# Designing a minibinder for ribonuclease VapC

The surface this binder covers on the bacterial ribonuclease VapC combines nonpolar patches on several helices with exposed backbone along a short strand and nearby loops. Charged side chains are scattered among them. The 93-residue binder meets this surface mainly with its first helix, the end of its third helix and a short terminal strand.

Target sequence: MKLLLDTHIWIWSVADPKRLSRRVASALRSGRNELWLSPISVWEVLVLVEKGTLRPDRPAEEWVKAALEAPGTLRDAPLTREVAVQSRRIALPHEDPADRFIAATALVHGLTLVTADERLLAVRGLPTLPNR

Starting binder sequence: SDEGLPPEEKEKRKAIRQYLHYYVMAKMSALNEKGVGKLPEEEQYKELMKEVEKDEEEIKKELDDVTKEDIKYFVKKILYAYLANKPFSMTIN

This is the structural model for those sequences.
């Protein structure tokens, strides 16, 4: 499978792995699976640190660099014009630009979105791997 | 170094690194809840290796042609990088 980690799955995989379900933890370990991350998740971490929602124990950019590099296997899922257009077509119950871009990234690049967010899991036609 | 390795060998090493990275993150998270993170680093390694020995057959099943010595090498390298870079800590609220 080609797995796109949503922002919280990525953070948990690095900082709080006990929040990952057994199925998700197994999927992330498996070398049969490609692991992808959106630049929007990087941006989202930086915003959440600025807001005080996330409190890393070092400067946010240093934390991000270490988190991206440590596994050595995360692929960049590019934020293209097609992703931007698709982000406005997704039927989500509430406006969250990051969620729209991440879900659109999965659709455009043919990725399976790993998420715990029930709103994203409910999106019709979006391939998902739930963290339950 | 991976430089100069055949493509098939590079993919094998990538699969080993991916598996053992997320394995070590999960096991250390569980061990730290039991207070292992307060121990000296060598004792943390010994506790982690107890978990690795329990799981050796599963690891070898998932990672074709991996040796016990390869597992030990990568686990140690990943653990000490993790301990040196404790900045993977994140308070979420």
């Amino acid at each position: 499978m080609k797995l796109l980690l949503d922002t919280h799955i990525w953070i948990w995989s690095v900082a709080d792995p006990k929040r990952l379900s057994r199925r998700v933890a197994s999927a992330l370990r498996s070398g049969r699976n490609e692991l992808w991350l959106s630049p929007i998740s990087v941006w989202e971490v930086l915003v959440l640190v600025e807001k005080g929602t996330l409190r890393p124990d070092r400067p946010a950019e240093e934390w991000v660099k270490a988190a991206l590099e440590a596994p050595g296997t995360l692929r960049d899922a590019p934020l293209t014009r097609e992703v931007a257009v698709q982000s406005r077509r997704i039927a989500l119950p509430h406006e969250d630009p990051a969620d729209r871009f991440i879900a659109a990234t999965a659709l455009v690049h043919g990725l399976t979105l790993v998420t715990a967010d029930e709103r994203l899991l409910a999106v019709r036609g979006l391939p998902t791997l739930p963290n339950r | 170094s991976d430089e100069g390795l055949p493509p098939e060998e590079k993919e094998k090493r990538k699969a080993i690194r991916q598996y053992l990275h997320y394995y070590v993150m999960a096991k250390m998270s569980a061990l730290n809840e039991k207070g292992v993170g307060k121990l000296p680093e060598e004792e943390q390694y010994k506790e982690l290796m107890k978990e690795v020995e329990k799981d050796e057959e599963e690891i070898k099943k998932e990672l074709d042609d991996v040796t016990k010595e390869d597992i030990k090498y990568f686990v140690k390298k990943i653990l000490y990088a993790y301990l040196a870079n404790k900045p993977f800590s994140m308070t979420i609220n």

All structures and outcomes here are computed rather than measured, with each change in binding reflecting how a structure prediction model rates that variant's interface. Every round mutates the incumbent, the best design so far, and is compared with it.

## 1. K86R

Binder Lys86, in helix 3, only grazes target Asp57. What happens when it becomes arginine?

The prediction is essentially unchanged, and the starting design stays. Arg86 just brushes target Arg58, so neither basic side chain appears to contribute much.

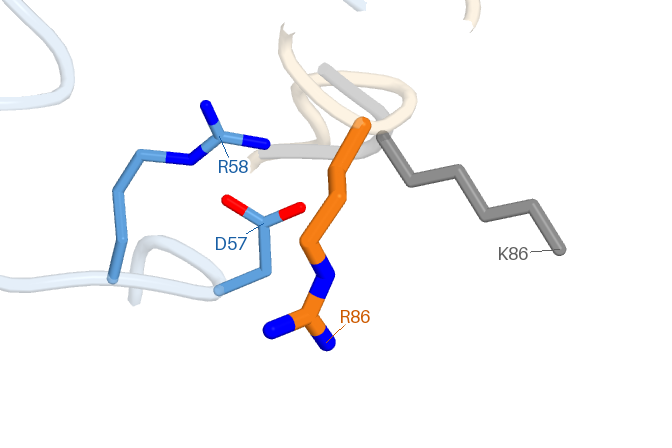
K86R is shown near target Asp57 and Arg58, with the old side chain gray, the new one orange and target residues blue. The close-ups each come from a single predicted structure, whose polar contacts are dashed; some don't hold up in repeat predictions, and the text doesn't count them.

## 2. M25L and S89R

Binder Met25, in helix 1, skims target Ser13 and Pro17. Ser89, in a binder loop, hydrogen-bonds to target Asp57 and, through its backbone, to Trp63. How do leucine and arginine fare in their places?

The pair comes out about level and is not kept. Leu25 rests against target Val14, while Arg89 makes a backbone-to-backbone hydrogen bond with Asp57. The mutations could each be neutral, or they could cancel.

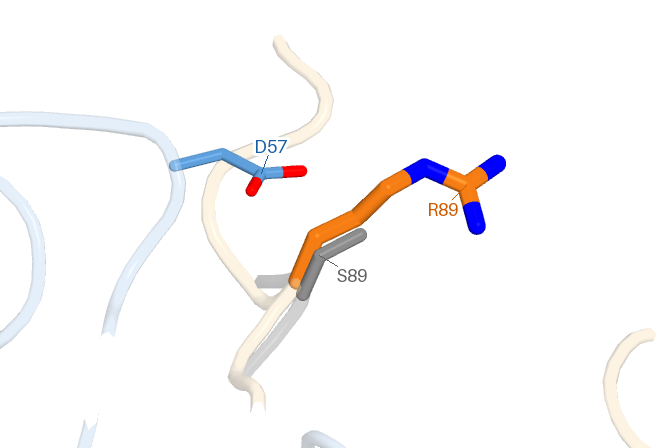
S89R is shown beside target Asp57.

## 3. P87L

Binder Pro87, near the end of helix 3, makes only glancing contact with target Asp57 and Arg58. What does leucine do here?

It comes out ahead in the prediction, and P87L is carried forward. Leu87 settles against target Ala66, although binder Lys14 leaves target Thr73 and binder Ser89 loses its bond to Trp63. The gain may come from added nonpolar contact, from freeing the backbone of proline's constraints, or both.

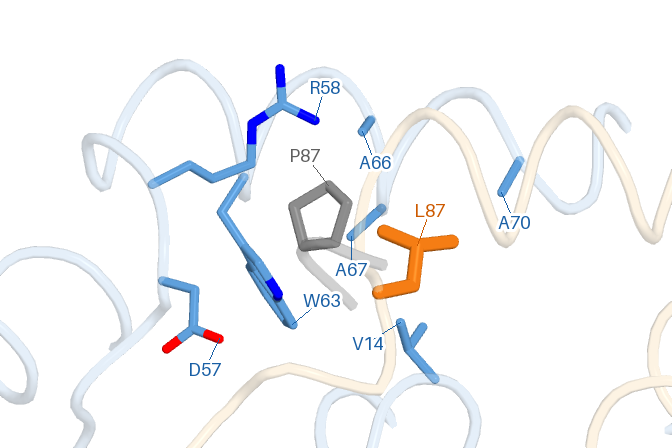
P87L is shown with target residues including Asp57, Arg58, Trp63 and Ala66.

## 4. R17L and Y19D

In binder helix 1, Arg17 brushes target Pro71 and Gly72, and Tyr19 lies against target Arg29. What follows when they become leucine and aspartate?

The calculation strongly disfavors the pair, so the incumbent stays. The variant cannot be placed reliably on the target. Losing the tyrosine ring is a plausible cause, but this round cannot separate the two mutations.

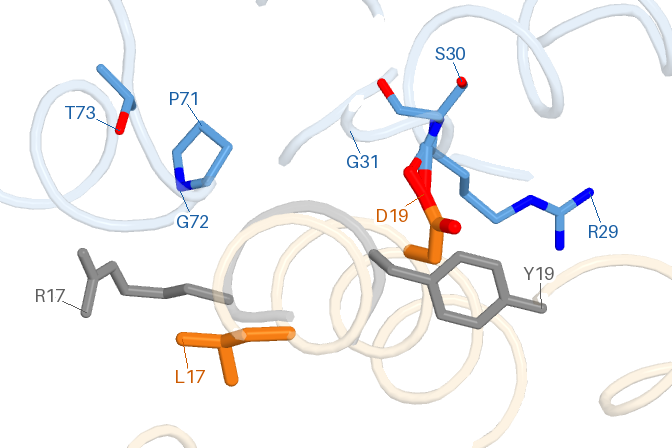
R17L and Y19D are shown with target residues including Arg29, Pro71 and Gly72.

## 5. S89R

In the incumbent, loop residue Ser89 holds target Asp57 through both backbone and side-chain hydrogen bonds. How does arginine fare as a single mutation?

It is favored by the calculation, and S89R joins P87L. Arg89 keeps the backbone bond and lies against Asp57. Binder Leu87 gains target Trp63 and Ala67, while binder Phe88 leaves Val14. A positive charge may suit the nearby aspartate, though no salt bridge is modelled. The contrast with round 2 could reflect either the presence of Leu87 or the absence of M25L.

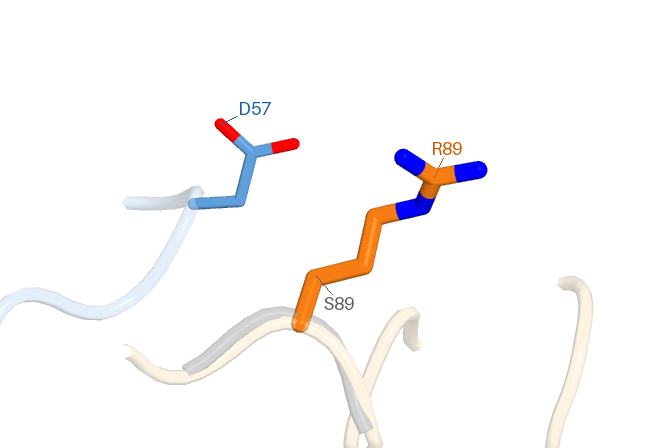
S89R is shown next to target Asp57.

## 6. M90D

Met90, on the binder's strand, nestles among target Ala15, Leu54, Arg55, Pro56 and Trp63. What is the effect of aspartate?

The variant falls far behind in the prediction and is dropped. Asp90 finds no lasting partner, the binder shifts, and the salt bridge from binder Glu33 to target Lys18 disappears. This largely nonpolar pocket probably cannot repay the cost of stripping water from a short, charged side chain.

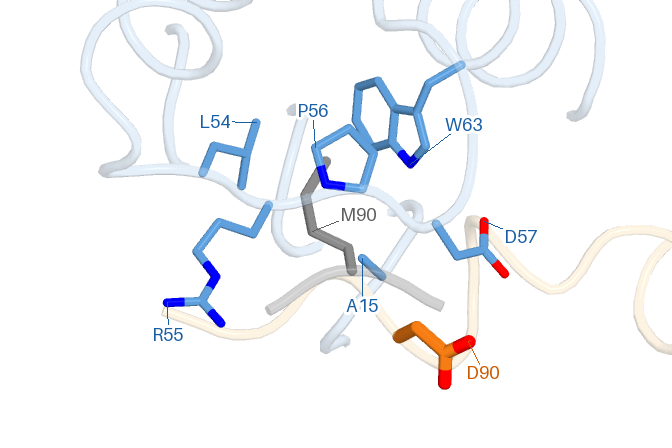
M90D is shown with target residues including Ala15, Leu54, Pro56 and Trp63.

## 7. L87R

Binder Leu87 now touches target Val14, Trp63, Ala66 and Ala67, and its backbone hydrogen-bonds to Trp63. How does arginine compare?

It comes out behind in the prediction, so leucine stays. Arg87 only grazes target Arg58 and Trp63, while binder Phe88 takes over contacts with Val14, Trp63 and Ala66. A charged group likely suits this nonpolar patch poorly.

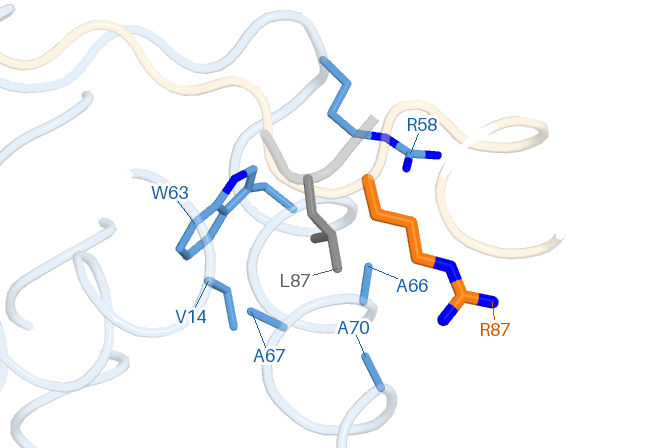
L87R is shown with target residues including Val14, Arg58, Trp63 and Ala66.

## 8. L87M

What if the same binder leucine, seated against target Val14, Trp63, Ala66 and Ala67, becomes methionine?

The calculation disfavors this by a wide margin, and the incumbent stands. Met87 retains only Ala66, binder Phe88 moves onto the patch, and binder Met90 loses target Ala15. Leucine's branched shape may fit this arrangement better, but the contacts do not explain why methionine fares worse than arginine.

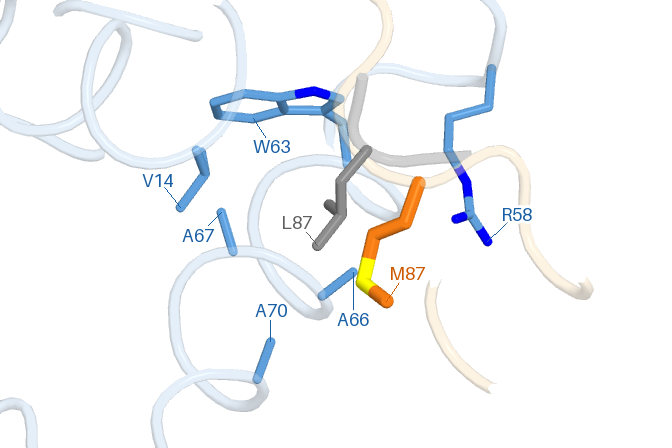
L87M is shown with target residues including Val14, Trp63, Ala66 and Ala67.

## 9. Y19Q

Binder Tyr19, in helix 1, lies against target Arg29, and their backbones share a hydrogen bond. What does glutamine do in its place?

It lands far behind in the prediction and is discarded. No dependable binding arrangement emerges. Glutamine could make the same backbone bond, which suggests that the tyrosine side chain matters, perhaps as a broad, flat surface for the arginine.

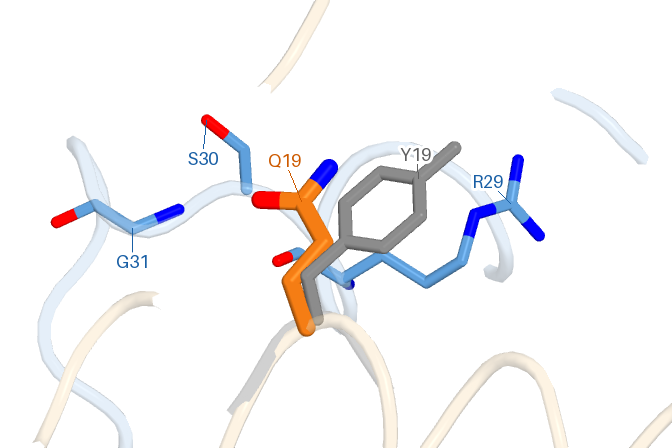
Y19Q, laid onto the earlier design's pose, is shown near target Arg29, Ser30 and Gly31.

## 10. Y22Q

A helical turn along, binder Tyr22 sits among target Ser13, Leu28, Arg29, Leu35 and Pro71. How does glutamine fare here?

This mutation is heavily disfavored by the calculation and is not kept. The binder's position becomes uncertain. A smaller, polar amide probably cannot fill the space that the ring occupies beside the target's leucines.

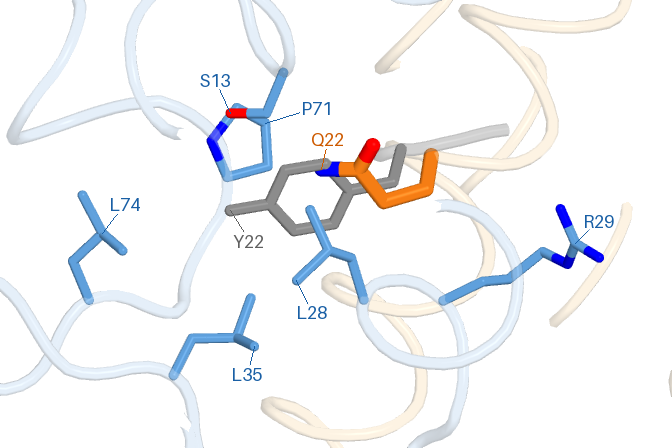
Y22Q is shown with target residues including Ser13, Leu28, Arg29 and Leu35.

## 11. A15L

Binder Ala15, in helix 1, lies just within reach of target Gly31. What comes of enlarging it to leucine?

The variant trails far behind in the prediction, so alanine stays. Leu15 presses against Gly31, and binder Gln18 gains target Thr73. These added contacts do not explain the loss, although extra bulk might crowd a close approach to the target's loop.

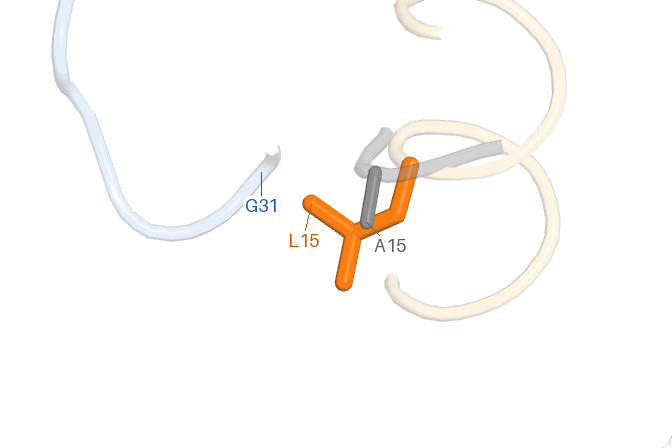
A15L is shown beside target Gly31.

## 12. N85W

Binder Asn85, in helix 3, touches target Ala66 and hydrogen-bonds through its backbone to Arg58. What happens with tryptophan?

The prediction puts it far behind, and it is set aside. Trp85 covers target Val14 and Ala66, while binder Leu87 loses its hold on Val14 and Trp63. The large ring appears to compete with its neighbor for the same surface.

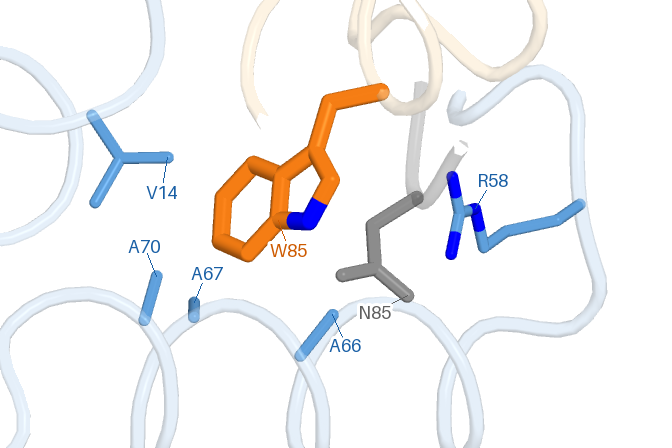
N85W is shown with target residues including Val14, Arg58 and Ala66.

## 13. Y19E

Binder Tyr19 rests against the positively charged target Arg29. How does negatively charged glutamate compare?

It is strongly disfavored by the calculation, and tyrosine stays. The model finds no trustworthy placement for the binder. As with glutamine, the missing ring is the likely problem, and an opposite charge does not seem to compensate.

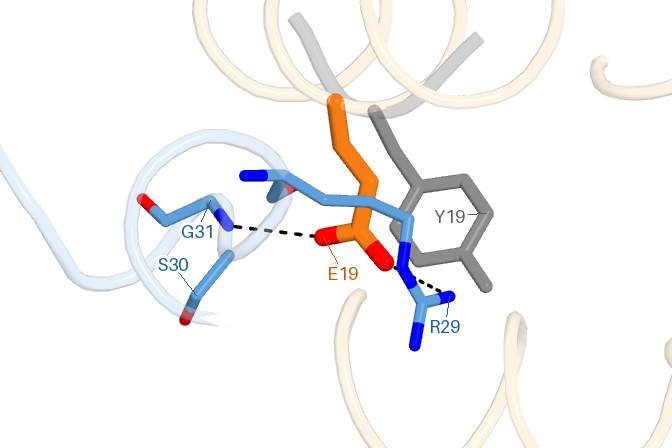
Y19E is shown near target Arg29, Ser30 and Gly31.

## 14. H21F and V75K

Binder His21, in helix 1, contacts target Ala70 and Pro71, while binder Val75, in helix 3, has no consistent target partner. What do phenylalanine and lysine bring, respectively?

Together they come out ahead in the prediction, and both enter the incumbent. Phe21 keeps histidine's partners and adds target Val14, while Lys75 stays off the interface. Elsewhere, binder Met25 gains Val14, binder Tyr22 leaves Pro71, and the backbone bond to target Arg58 passes from binder Asn85 to Leu87. A more hydrophobic ring plausibly suits this patch, but neither mutation is tested alone, so the credit belongs to the pair.

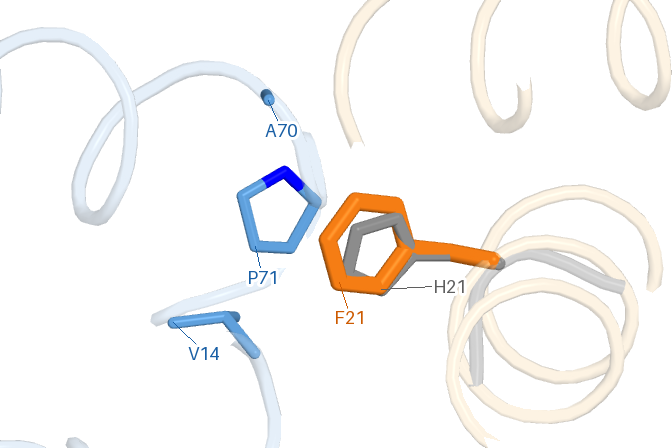
H21F is shown with target Val14, Ala70 and Pro71.

## 15. L87G

In this incumbent, binder Leu87 lies against target Arg58 and Ala66, with its backbone bonded to Arg58. What happens when glycine removes the side chain?

The calculation finds little to choose between them, and leucine stays. Gly87 only skims target Arg58 and Trp63. Binder Phe88 already covers Val14, Ala66 and Ala67 in the incumbent, which may make leucine dispensable. A position's importance can depend on the design around it.

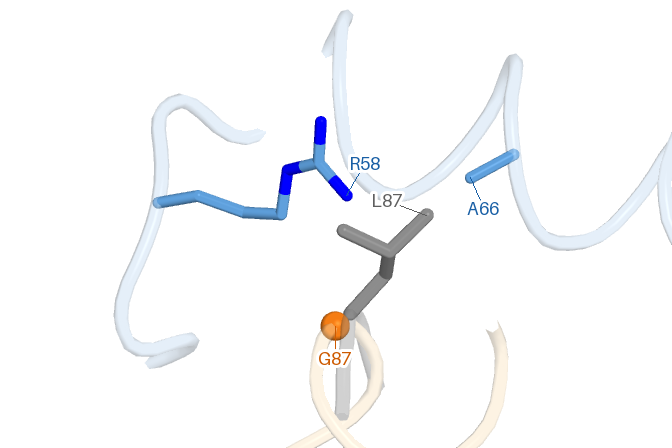
L87G is shown with target Arg58 and Ala66.

## 16. K14L

Binder Lys14, in helix 1, makes faint contact with target Thr73. What is the effect of leucine?

The prediction holds about steady, and the mutation is not adopted. Leu14 sits more closely against Thr73, but this contact seems to add little.

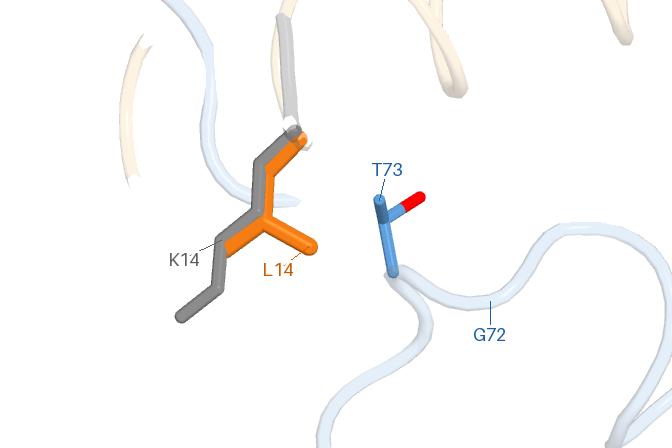
K14L is shown near target Gly72 and Thr73.

## 17. M25E and N93D

Binder Met25, in helix 1, touches target Val14. The binder's terminal Asn93 hydrogen-bonds to the backbones of target Gly52 and Thr53. What follows when both become acidic?

The pair comes out far behind in the prediction and is dropped. Glu25 only brushes target Ser13, Val14 and Pro17. Asp93 keeps Thr53 and forms a salt bridge with target Arg55, but loses the Gly52 bond. Charge beside Val14 or the loss of asparagine's hydrogen-bond donor could be responsible, and this round cannot tell which.

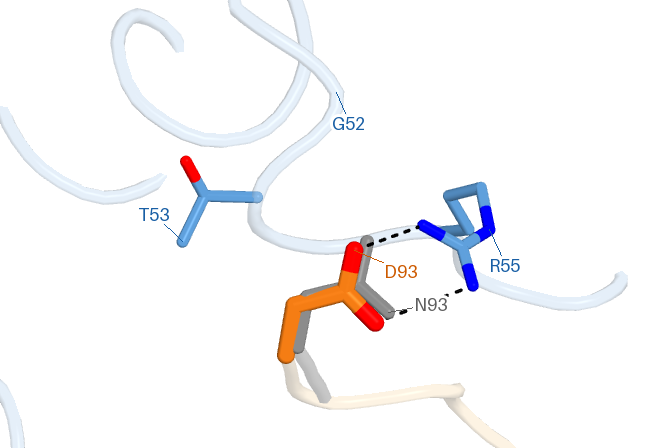
N93D is shown with target Gly52, Thr53 and Arg55.

## 18. Y19E

Binder Tyr19 still lies against target Arg29 and bonds to its backbone. How does glutamate fare with H21F and V75K present?

The calculation again disfavors it sharply, and the incumbent stays. Glu19 makes no lasting target contact and the binder shifts, separating its Gln18 from target Thr73 and its Tyr22 from Ser13. The tyrosine probably helps seat helix 1 as a whole.

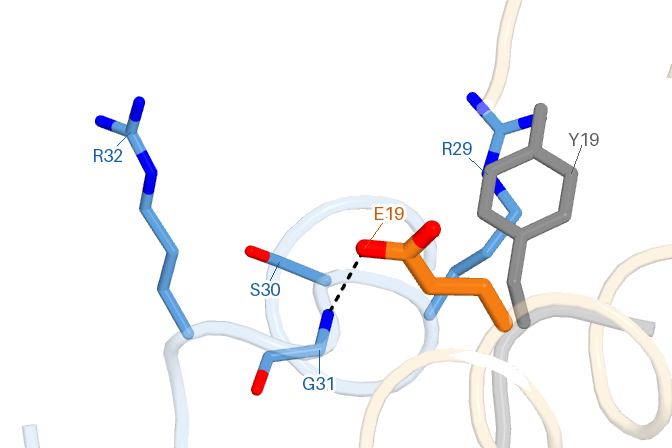
Y19E is shown near target Arg29, Ser30, Gly31 and Arg32.

## What this target wants from a binder

The best design is the incumbent from round 14, carrying H21F, V75K, P87L and S89R. It comes out far ahead of the start in the prediction, with a confidently modelled interface.

Final binder sequence: SDEGLPPEEKEKRKAIRQYLFYYVMAKMSALNEKGVGKLPEEEQYKELMKEVEKDEEEIKKELDDVTKEDIKYFKKKILYAYLANKLFRMTIN

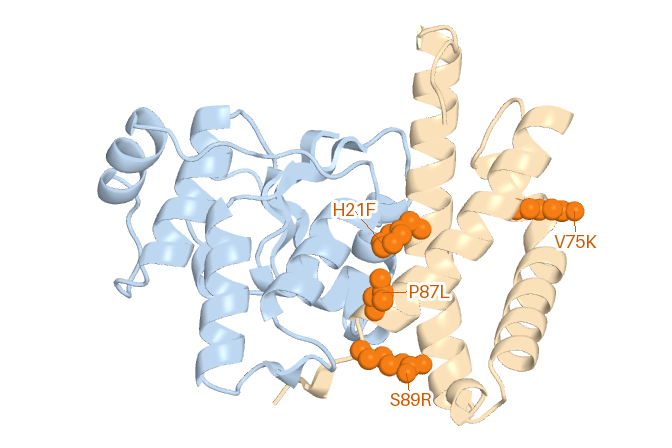
The final complex is shown with the target pale blue, the binder pale orange and the side chains changed by H21F, V75K, P87L and S89R as orange spheres.

On binder helix 1, the predictions favor aromatic side chains: Tyr19 against target Arg29, and Tyr22 beside target Leu28 and Leu35. Binder Phe21, favored together with Lys75, covers target Val14, Ala70 and Pro71. Binder Gln18 hydrogen-bonds to the target's backbone and binder Glu33 pairs with target Lys18, though neither is tested by mutation.

At the binder's other end, the predictions favor nonpolar Met90 in the pocket around target Leu54 and Trp63, and Arg89 beside target Asp57. Backbone bonds from binder Arg89, Thr91 and Asn93 align this segment with the target's strand. Binder Leu87 and Phe88 share the patch around target Ala66. Leucine is preferred at position 87 to proline, arginine or methionine, although glycine roughly matches it in the final design.

The predictions argue against trading either tyrosine for a polar or acidic residue, putting aspartate at binder position 90, adding bulk at 15 or 85, or making 25 and 93 acidic together. An extra contact or salt bridge does not by itself improve predicted binding.